Interface mutations in a minibinder against a Macrococcus sporulation protein

The target was a sporulation protein from Macrococcus: MFKELLTSIGIGDAKVDTLVKKITFHPEEQIAGIVKLENLAEQDIDRIELILIERKENTDETSDFHTIDLPVSKVILQHDGTEEVPFIFDTHDEIEDYNHEFYIMTHVFVDNAVDYYDEDQIYFESVQSS

The starting design was a minibinder of 75 residues: MEEIEKDIYAFPYEDEKGEKFNVIFKVEFEGDKIITPGGTYFIENGKIIFSSQEPKNEKNKEKILKILEEYLKKR

Folding the sequences together gives this model.
Amino acid sequence: MFKELLTSIGIGDAKVDTLVKKITFHPEEQIAGIVKLENLAEQDIDRIELILIERKENTDETSDFHTIDLPVSKVILQHDGTEEVPFIFDTHDEIEDYNHEFYIMTHVFVDNAVDYYDEDQIYFESVQSS
Amino acid sequence: MEEIEKDIYAFPYEDEKGEKFNVIFKVEFEGDKIITPGGTYFIENGKIIFSSQEPKNEKNKEKILKILEEYLKKR
Repeated sequence: MFKELLTSIGIGDAKVDTLVKKITFHPEEQIAGIVKLENLAEQDIDRIELILIERKENTDETSDFHTIDLPVSKVILQHDGTEEVPFIFDTHDEIEDYNHEFYIMTHVFVDNAVDYYDEDQIYFESVQSS
Repeated sequence: MEEIEKDIYAFPYEDEKGEKFNVIFKVEFEGDKIITPGGTYFIENGKIIFSSQEPKNEKNKEKILKILEEYLKKR
């Protein structure tokens, strides 16, 4: 239901693209990347929010949702007008299972206009529990 | 506090609800002033004595000021 708002992609020439240095990481490895802001220089950007999400199956039989998104890490970028904004996530002991699906969700908050979104899947190397 | 690129720092932050995250922004240290997206702050004797800001940055001021005040306490 609320996912429809997150899939609203920018109309026209403006877009947001979040790029990571690699897509597969070791556990607890710092995740580094940039947020590219194409044709957004004239807009009044308030902030950029990035959230690392761990997605797992929902075992609640009464829920309408088949998956649950667990926020692992959050970063806020206070924008200074540049077109490429660097970020890092530290992934301490917040992850339940490295074999779950992981996504970086990007939300660009724009004053007096529509917001922009991006979603990027990443992976971790498997960890054996024995 | 970690410098992740030239003049760009990641600052630990805890909001009023207790949620912890990093806030990342550009900070330029020029003698007795600190230049940020939330404004330019002037420092005397380890305290902020004056600030100037652009109107578009006003809503970011509280978060950035709190971060800078904690940083200055450690000096």

The site centred on two target strands, K74 to L77 and P86 to I88, and the adjoining loops. The binder's third strand paired with the target through backbone hydrogen bonds from N22 and I24, while its first two strands covered the hydrophobic target residues P86, F87 and I88. All structures and binding outcomes described here were predicted by computation, and none was measured. Each variant was built on the best design so far, called the template, and compared with it. Mutations always refer to the binder.

1. N22K+E28I changed a residue whose backbone paired with target K74 and I76, and a fourth-strand residue with no stable target contact. The verdict on the pair was improved predicted binding, and it became the template. Binder K22 kept the backbone bonds and added a salt bridge to target D90, I28 stayed out of contact, and binder N60 gained a hydrogen bond to target D46. The new charge pair was a plausible cause, although neither mutation was tested alone.

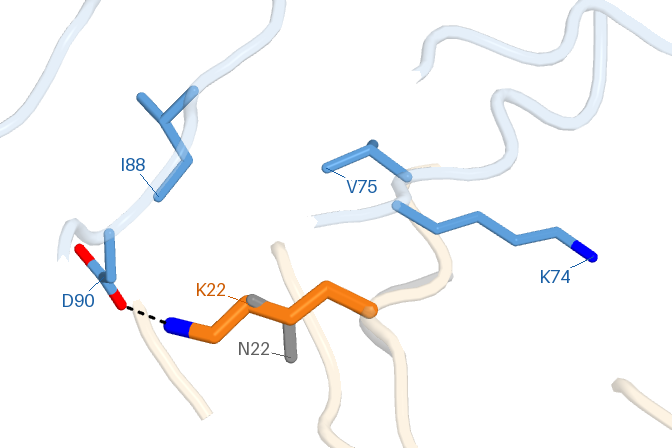
N22K beside target K74, V75, I88 and D90, with the old side chain in gray, the new one in orange and target residues in blue. Only one of the repeated predictions is pictured each time, with dashes for its possible hydrogen bonds; the text counts only contacts that most of the models share.

2. A10S+I24M altered two hydrophobic contacts: A10, in the second strand, lay against target I88, and I24 against target V75, L77 and F87. Set against the template, the variant was found to be far inferior in predicted binding. It could not be placed reliably on the target, so its contacts were unknown. Either a hydroxyl beside a nonpolar surface or a flexible methionine in place of branched isoleucine might have loosened the packing.

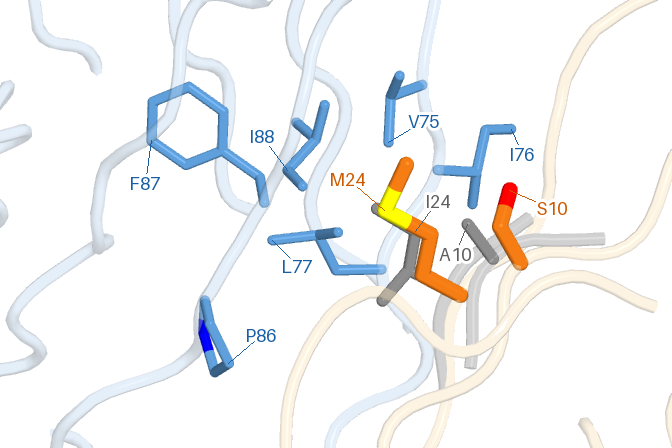
A10S+I24M with target V75 to L77 and P86 to I88.

3. I24S put a small polar residue at the third-strand position that touched target V75, L77 and F87. Relative to the template, modelled binding deteriorated sharply, and no dependable complex emerged. Serine could in principle make the same backbone bonds, so the result suggested that strand pairing needed the support of a hydrophobic side chain here.

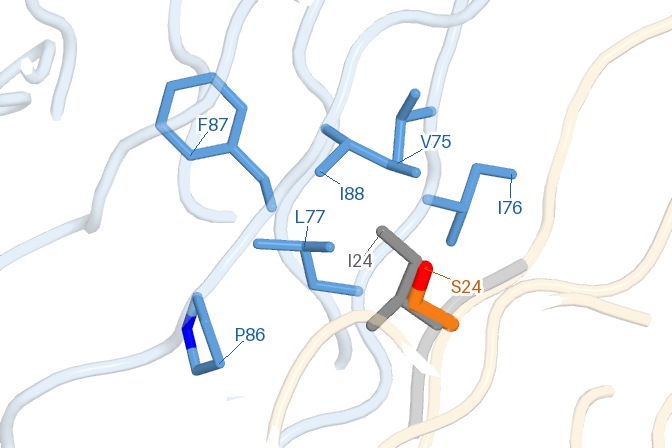
I24S among target residues including V75, L77 and F87.

4. K22V+F25S replaced the lysine bridging to target D90 and the phenylalanine resting on target Q78. As far as predicted binding went, the pair was strongly detrimental. The binder's position became uncertain. Valine generally suits strands but cannot form a salt bridge, and serine offers little packing surface, so either change may have contributed.

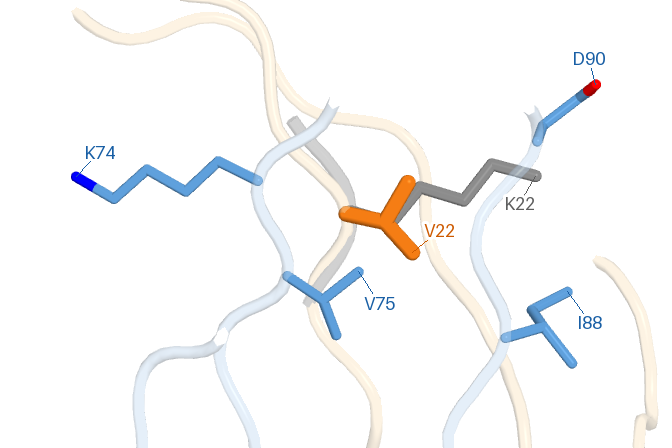
K22V near target K74, V75, I88 and D90.

5. E19F exchanged a third-strand glutamate, salt-bridged to target K74, for an aromatic residue. It was predicted to be detrimental to binding relative to the template. F19 lay along target P71, V72, S73 and K74, but the salt bridge was gone, as was the hydrogen bond from binder N60 to target D46. Broader contact with this partly polar stretch apparently did not repay those losses.

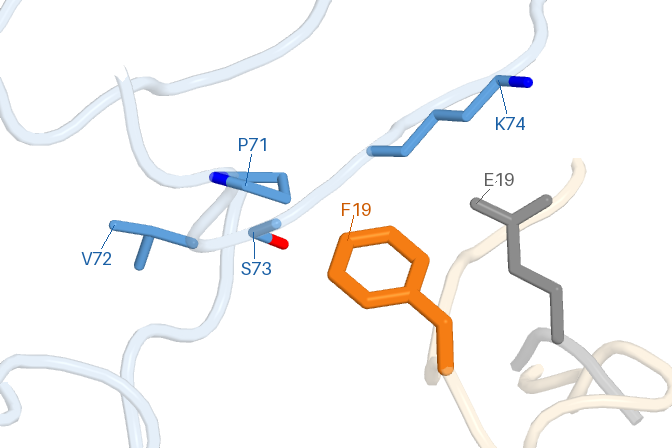
E19F alongside target P71, V72, S73 and K74.

6. I24Y+K26Y introduced two tyrosines into the third strand, where I24 had nestled among target V75, L77 and F87 and K26 had only grazed target D80. The computed binding verdict was much worse, with no trustworthy arrangement of the two chains. Tyrosine may have been too bulky at position 24, though removing a positive charge near target D80 could also have mattered.

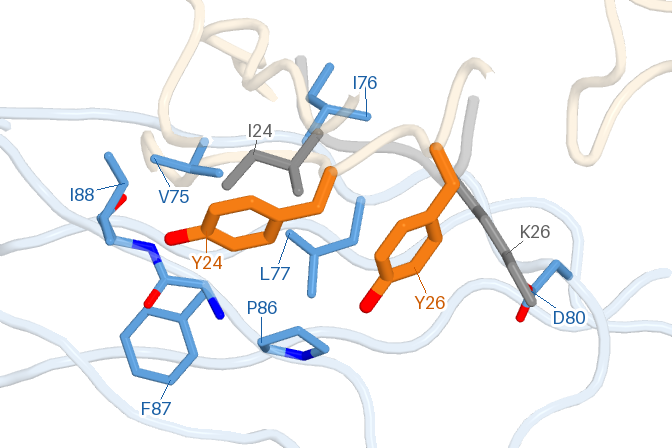
I24Y+K26Y overlaid on the template's pose, with target V75, L77, D80 and F87.

7. E2P+E19K removed two glutamates: E2 hydrogen-bonded to target Q30 while lying near the like-charged D90, and E19 paired with target K74. The verdict was greatly reduced predicted binding. No contacts could be assigned with confidence. Lysine at position 19 would be expected to repel target K74, and proline might have distorted the first strand, outweighing any relief of repulsion near target D90.

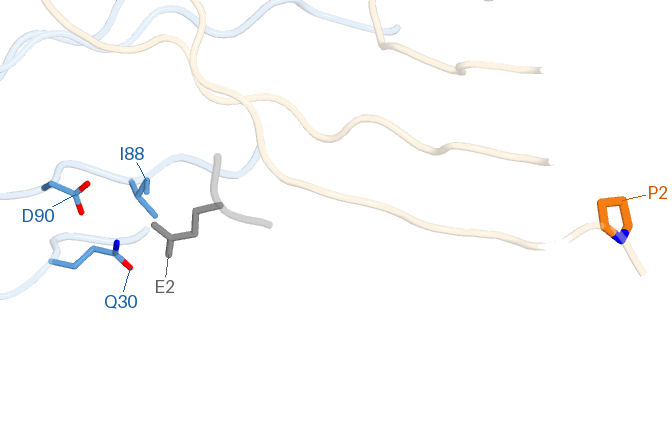
E2P superimposed on the template's pose, near target Q30, I88 and D90.

8. A10N+F25L changed the binder residues lying against target I88 and Q78, respectively. Compared with the template, its modelled binding proved far inferior, and the mode of association was unresolved. Asparagine brought a polar amide to a hydrophobic contact, while leucine lacked the flat ring that had rested on the target glutamine. Either could have been responsible.

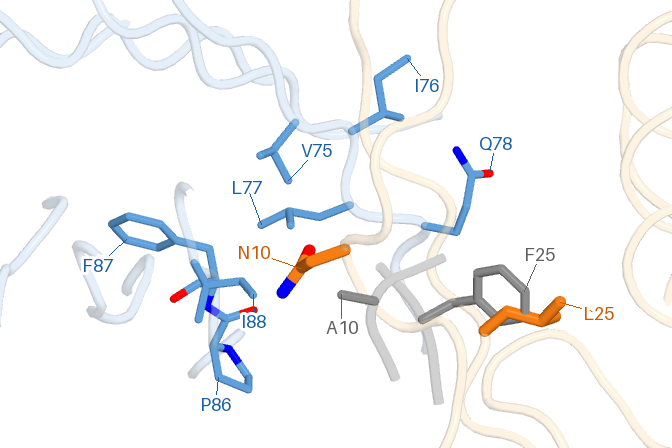
A10N+F25L laid onto the template's pose, with target residues including Q78 and I88.

9. I24Q placed a long polar side chain where isoleucine met target V75, L77 and F87. Predicted binding deteriorated greatly relative to the template, leaving no reliable placement. Since serine had fared similarly, restoring side-chain bulk seemed insufficient. This patch probably required nonpolar character, as it offered a buried amide few hydrogen-bonding partners.

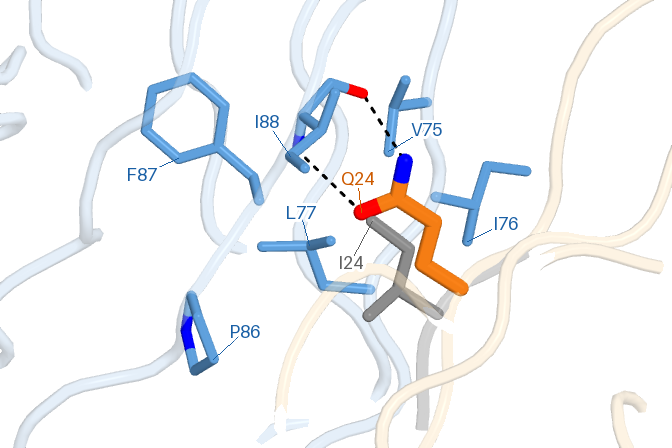
I24Q with target V75 to L77 and P86 to I88.

10. A10M+K22I enlarged the alanine next to target I88 and substituted a hydrophobic residue for the lysine paired with target D90. For computed binding, the combination was severely detrimental. The interface could not be modelled with confidence. Crowding at position 10, loss of the salt bridge, or both might have overridden any benefit from the extra nonpolar surface.

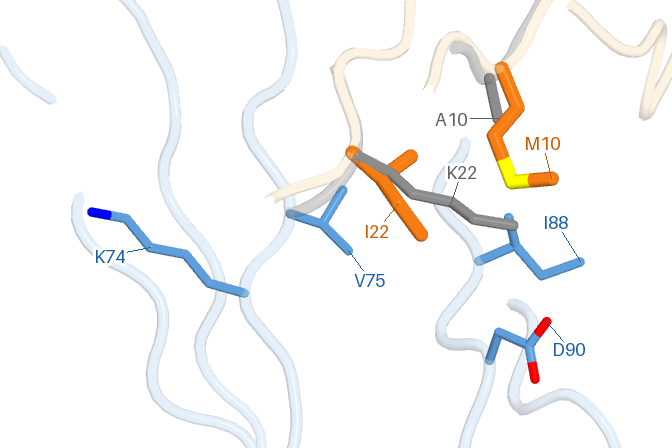
A10M+K22I beside target K74, V75, I88 and D90.

11. I4Y altered the first-strand isoleucine that covered target P86, F87 and I88. Relative to the template, it was predicted to be highly detrimental to binding, and it gave no well-defined complex. As a single mutation, it showed that position 4 was itself sensitive, probably because a large ring bearing a hydroxyl fitted this surface less well than a compact aliphatic group.

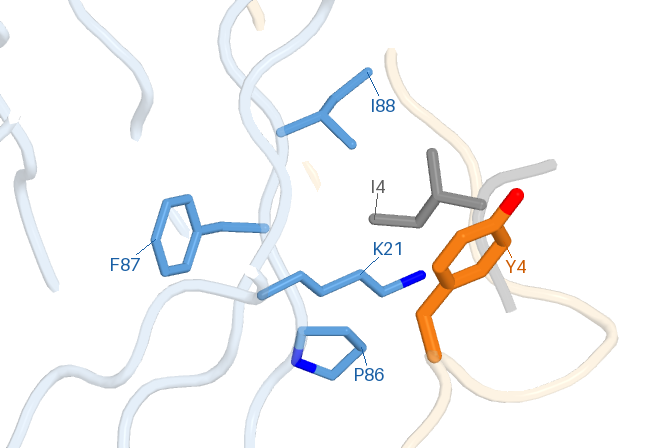
I4Y overlaid on the template's pose, with target K21, P86, F87 and I88.

12. E2Y+A10R replaced the hydrogen-bond partner of target Q30 and the small residue against target I88. In the modelled verdict, binding worsened greatly, and the binder had no settled position. Arginine may have forced a long, charged side chain into a tight hydrophobic contact, but its effect could not be separated from that of the tyrosine.

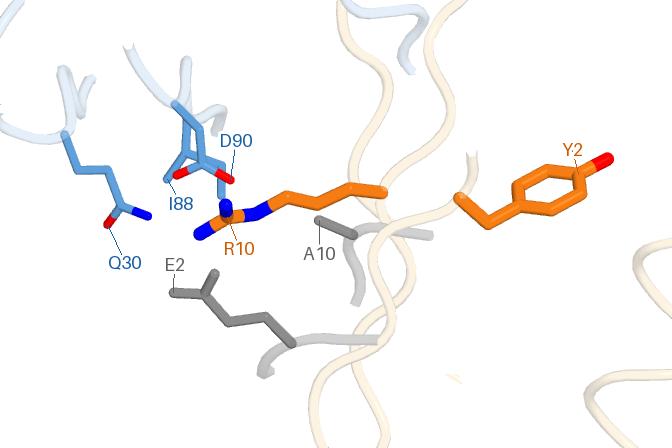
E2Y+A10R superimposed on the template's pose, near target Q30, I88 and D90.

13. A10Q+K22R changed the alanine touching target I88 and exchanged the lysine bridging to target D90 for another basic residue. The verdict was a large reduction in predicted binding, with no dependable contacts to examine. Because arginine preserved the charge, suspicion fell more readily on the larger, polar glutamine, although a specific need for lysine at position 22 was not excluded.

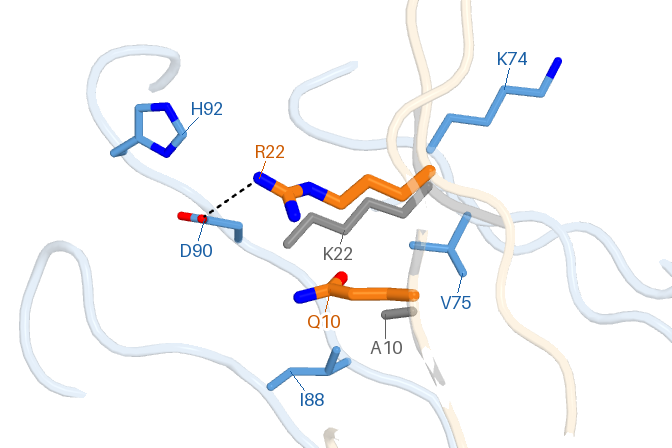
A10Q+K22R with target K74, V75, I88, D90 and H92.

14. F25W+K59G enlarged the ring lying on target Q78 and put glycine at a helix position that had no persistent target contact. Set against the template, the variant was far inferior in computed binding, and its orientation on the target was uncertain. Tryptophan may have been too large, or glycine may have destabilised the helix next to binder N60, which contacted target D46 and Q78.

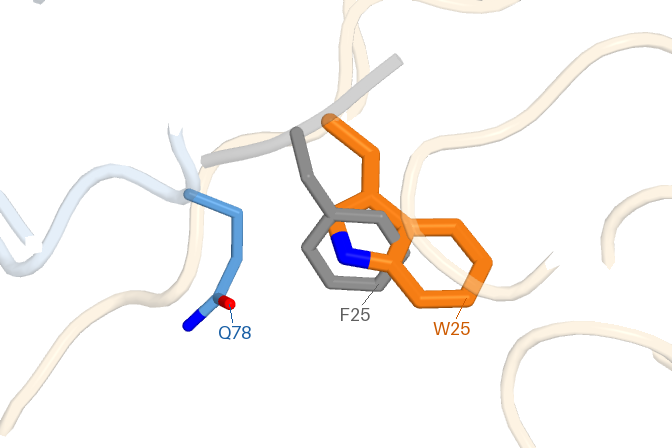
F25W beside target Q78.

15. T36V+Y71F replaced hydroxyl-bearing residues in the fifth strand and the helix, neither in steady contact with the target, with nonpolar counterparts of similar shape. Relative to the template, predicted binding improved, and both mutations were carried forward. Neither new residue engaged the target, so the contacts did not explain the gain. Better packing within the binder was one possibility.

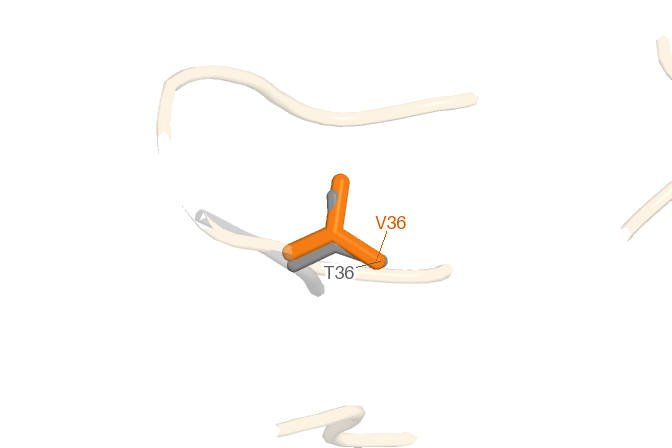
T36V, with no target residue near enough to be drawn.

16. A10L+F25Q substituted a larger aliphatic residue for the alanine against target I88, and an amide for the ring on target Q78. As far as modelled binding went, the pair was very detrimental, and no credible bound arrangement was obtained. Leucine suited the nonpolar surface chemically but may have lacked room, while glutamine may have been a poor replacement for aromatic packing.

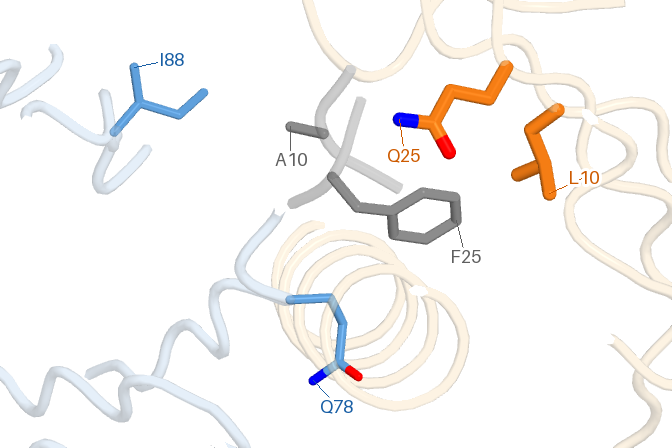
A10L+F25Q laid onto the template's pose, with target Q78 and I88.

17. F29I changed a fourth-strand phenylalanine that made no lasting contact with the target. It was predicted to be beneficial for binding relative to the template, and was retained. I29 also remained off the interface, but binder K63 came to rest against target I76, while binder K56 lost the packing and salt bridge it had made with target D44 in the template. A small rearrangement within the binder may have shifted its helix, though the cause of the gain remained uncertain.

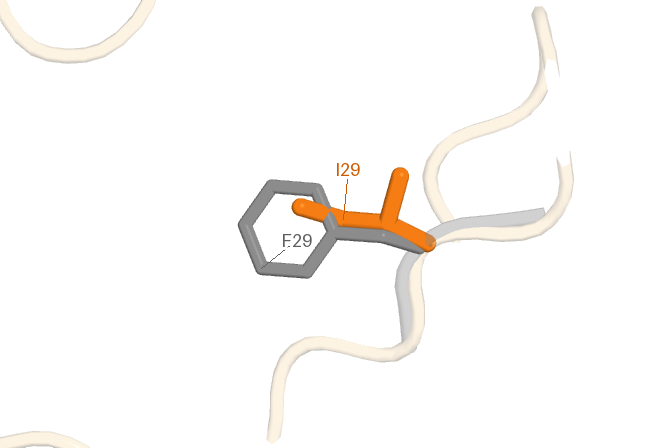
F29I, with no target residue close enough to be shown.

The best design overall carried N22K+E28I+F29I+T36V+Y71F and was predicted to bind far better than the starting design, through a confidently modelled interface. Its sequence was: MEEIEKDIYAFPYEDEKGEKFKVIFKVIIEGDKIIVPGGTYFIENGKIIFSSQEPKNEKNKEKILKILEEFLKKR

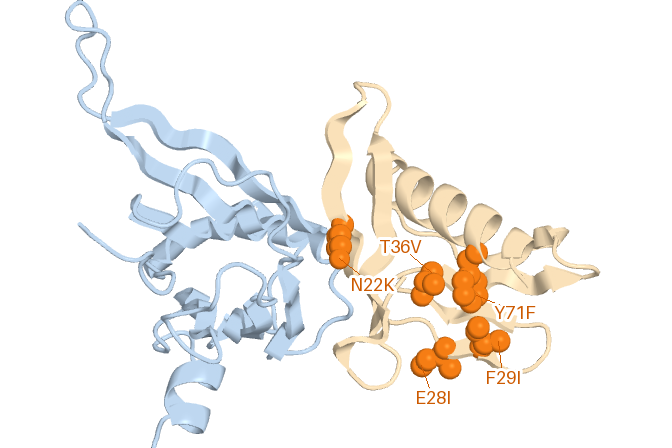
The whole final complex, with the target in pale blue, the binder in pale orange and side chains that differ from the start as orange spheres.

Taken together, the predictions favoured a binder that paired a strand with the backbone of target K74, I76 and Q78 and covered the neighbouring hydrophobic surface with compact, branched side chains. The clearest cases were binder I24, against target V75, L77 and F87, and binder I4, against target P86 to I88. Alanine at binder position 10 and phenylalanine at 25 also appeared to be preferred, although they were only ever changed alongside another residue. Binder F21 covered target K74 and I76 but was never varied.

Around this core, the favoured design matched the target's charges, with binder E19, K22 and K26 bridging to target K74, D90 and D80, respectively, while binder N57 and N60 hydrogen-bonded to target D46. The predictions argued against polar residues at binder position 24, tyrosine at 4, and trading the salt bridge at 19 for aromatic contact. They favoured keeping the core intact, and every variant that improved predicted binding included a nonpolar substitution away from the interface.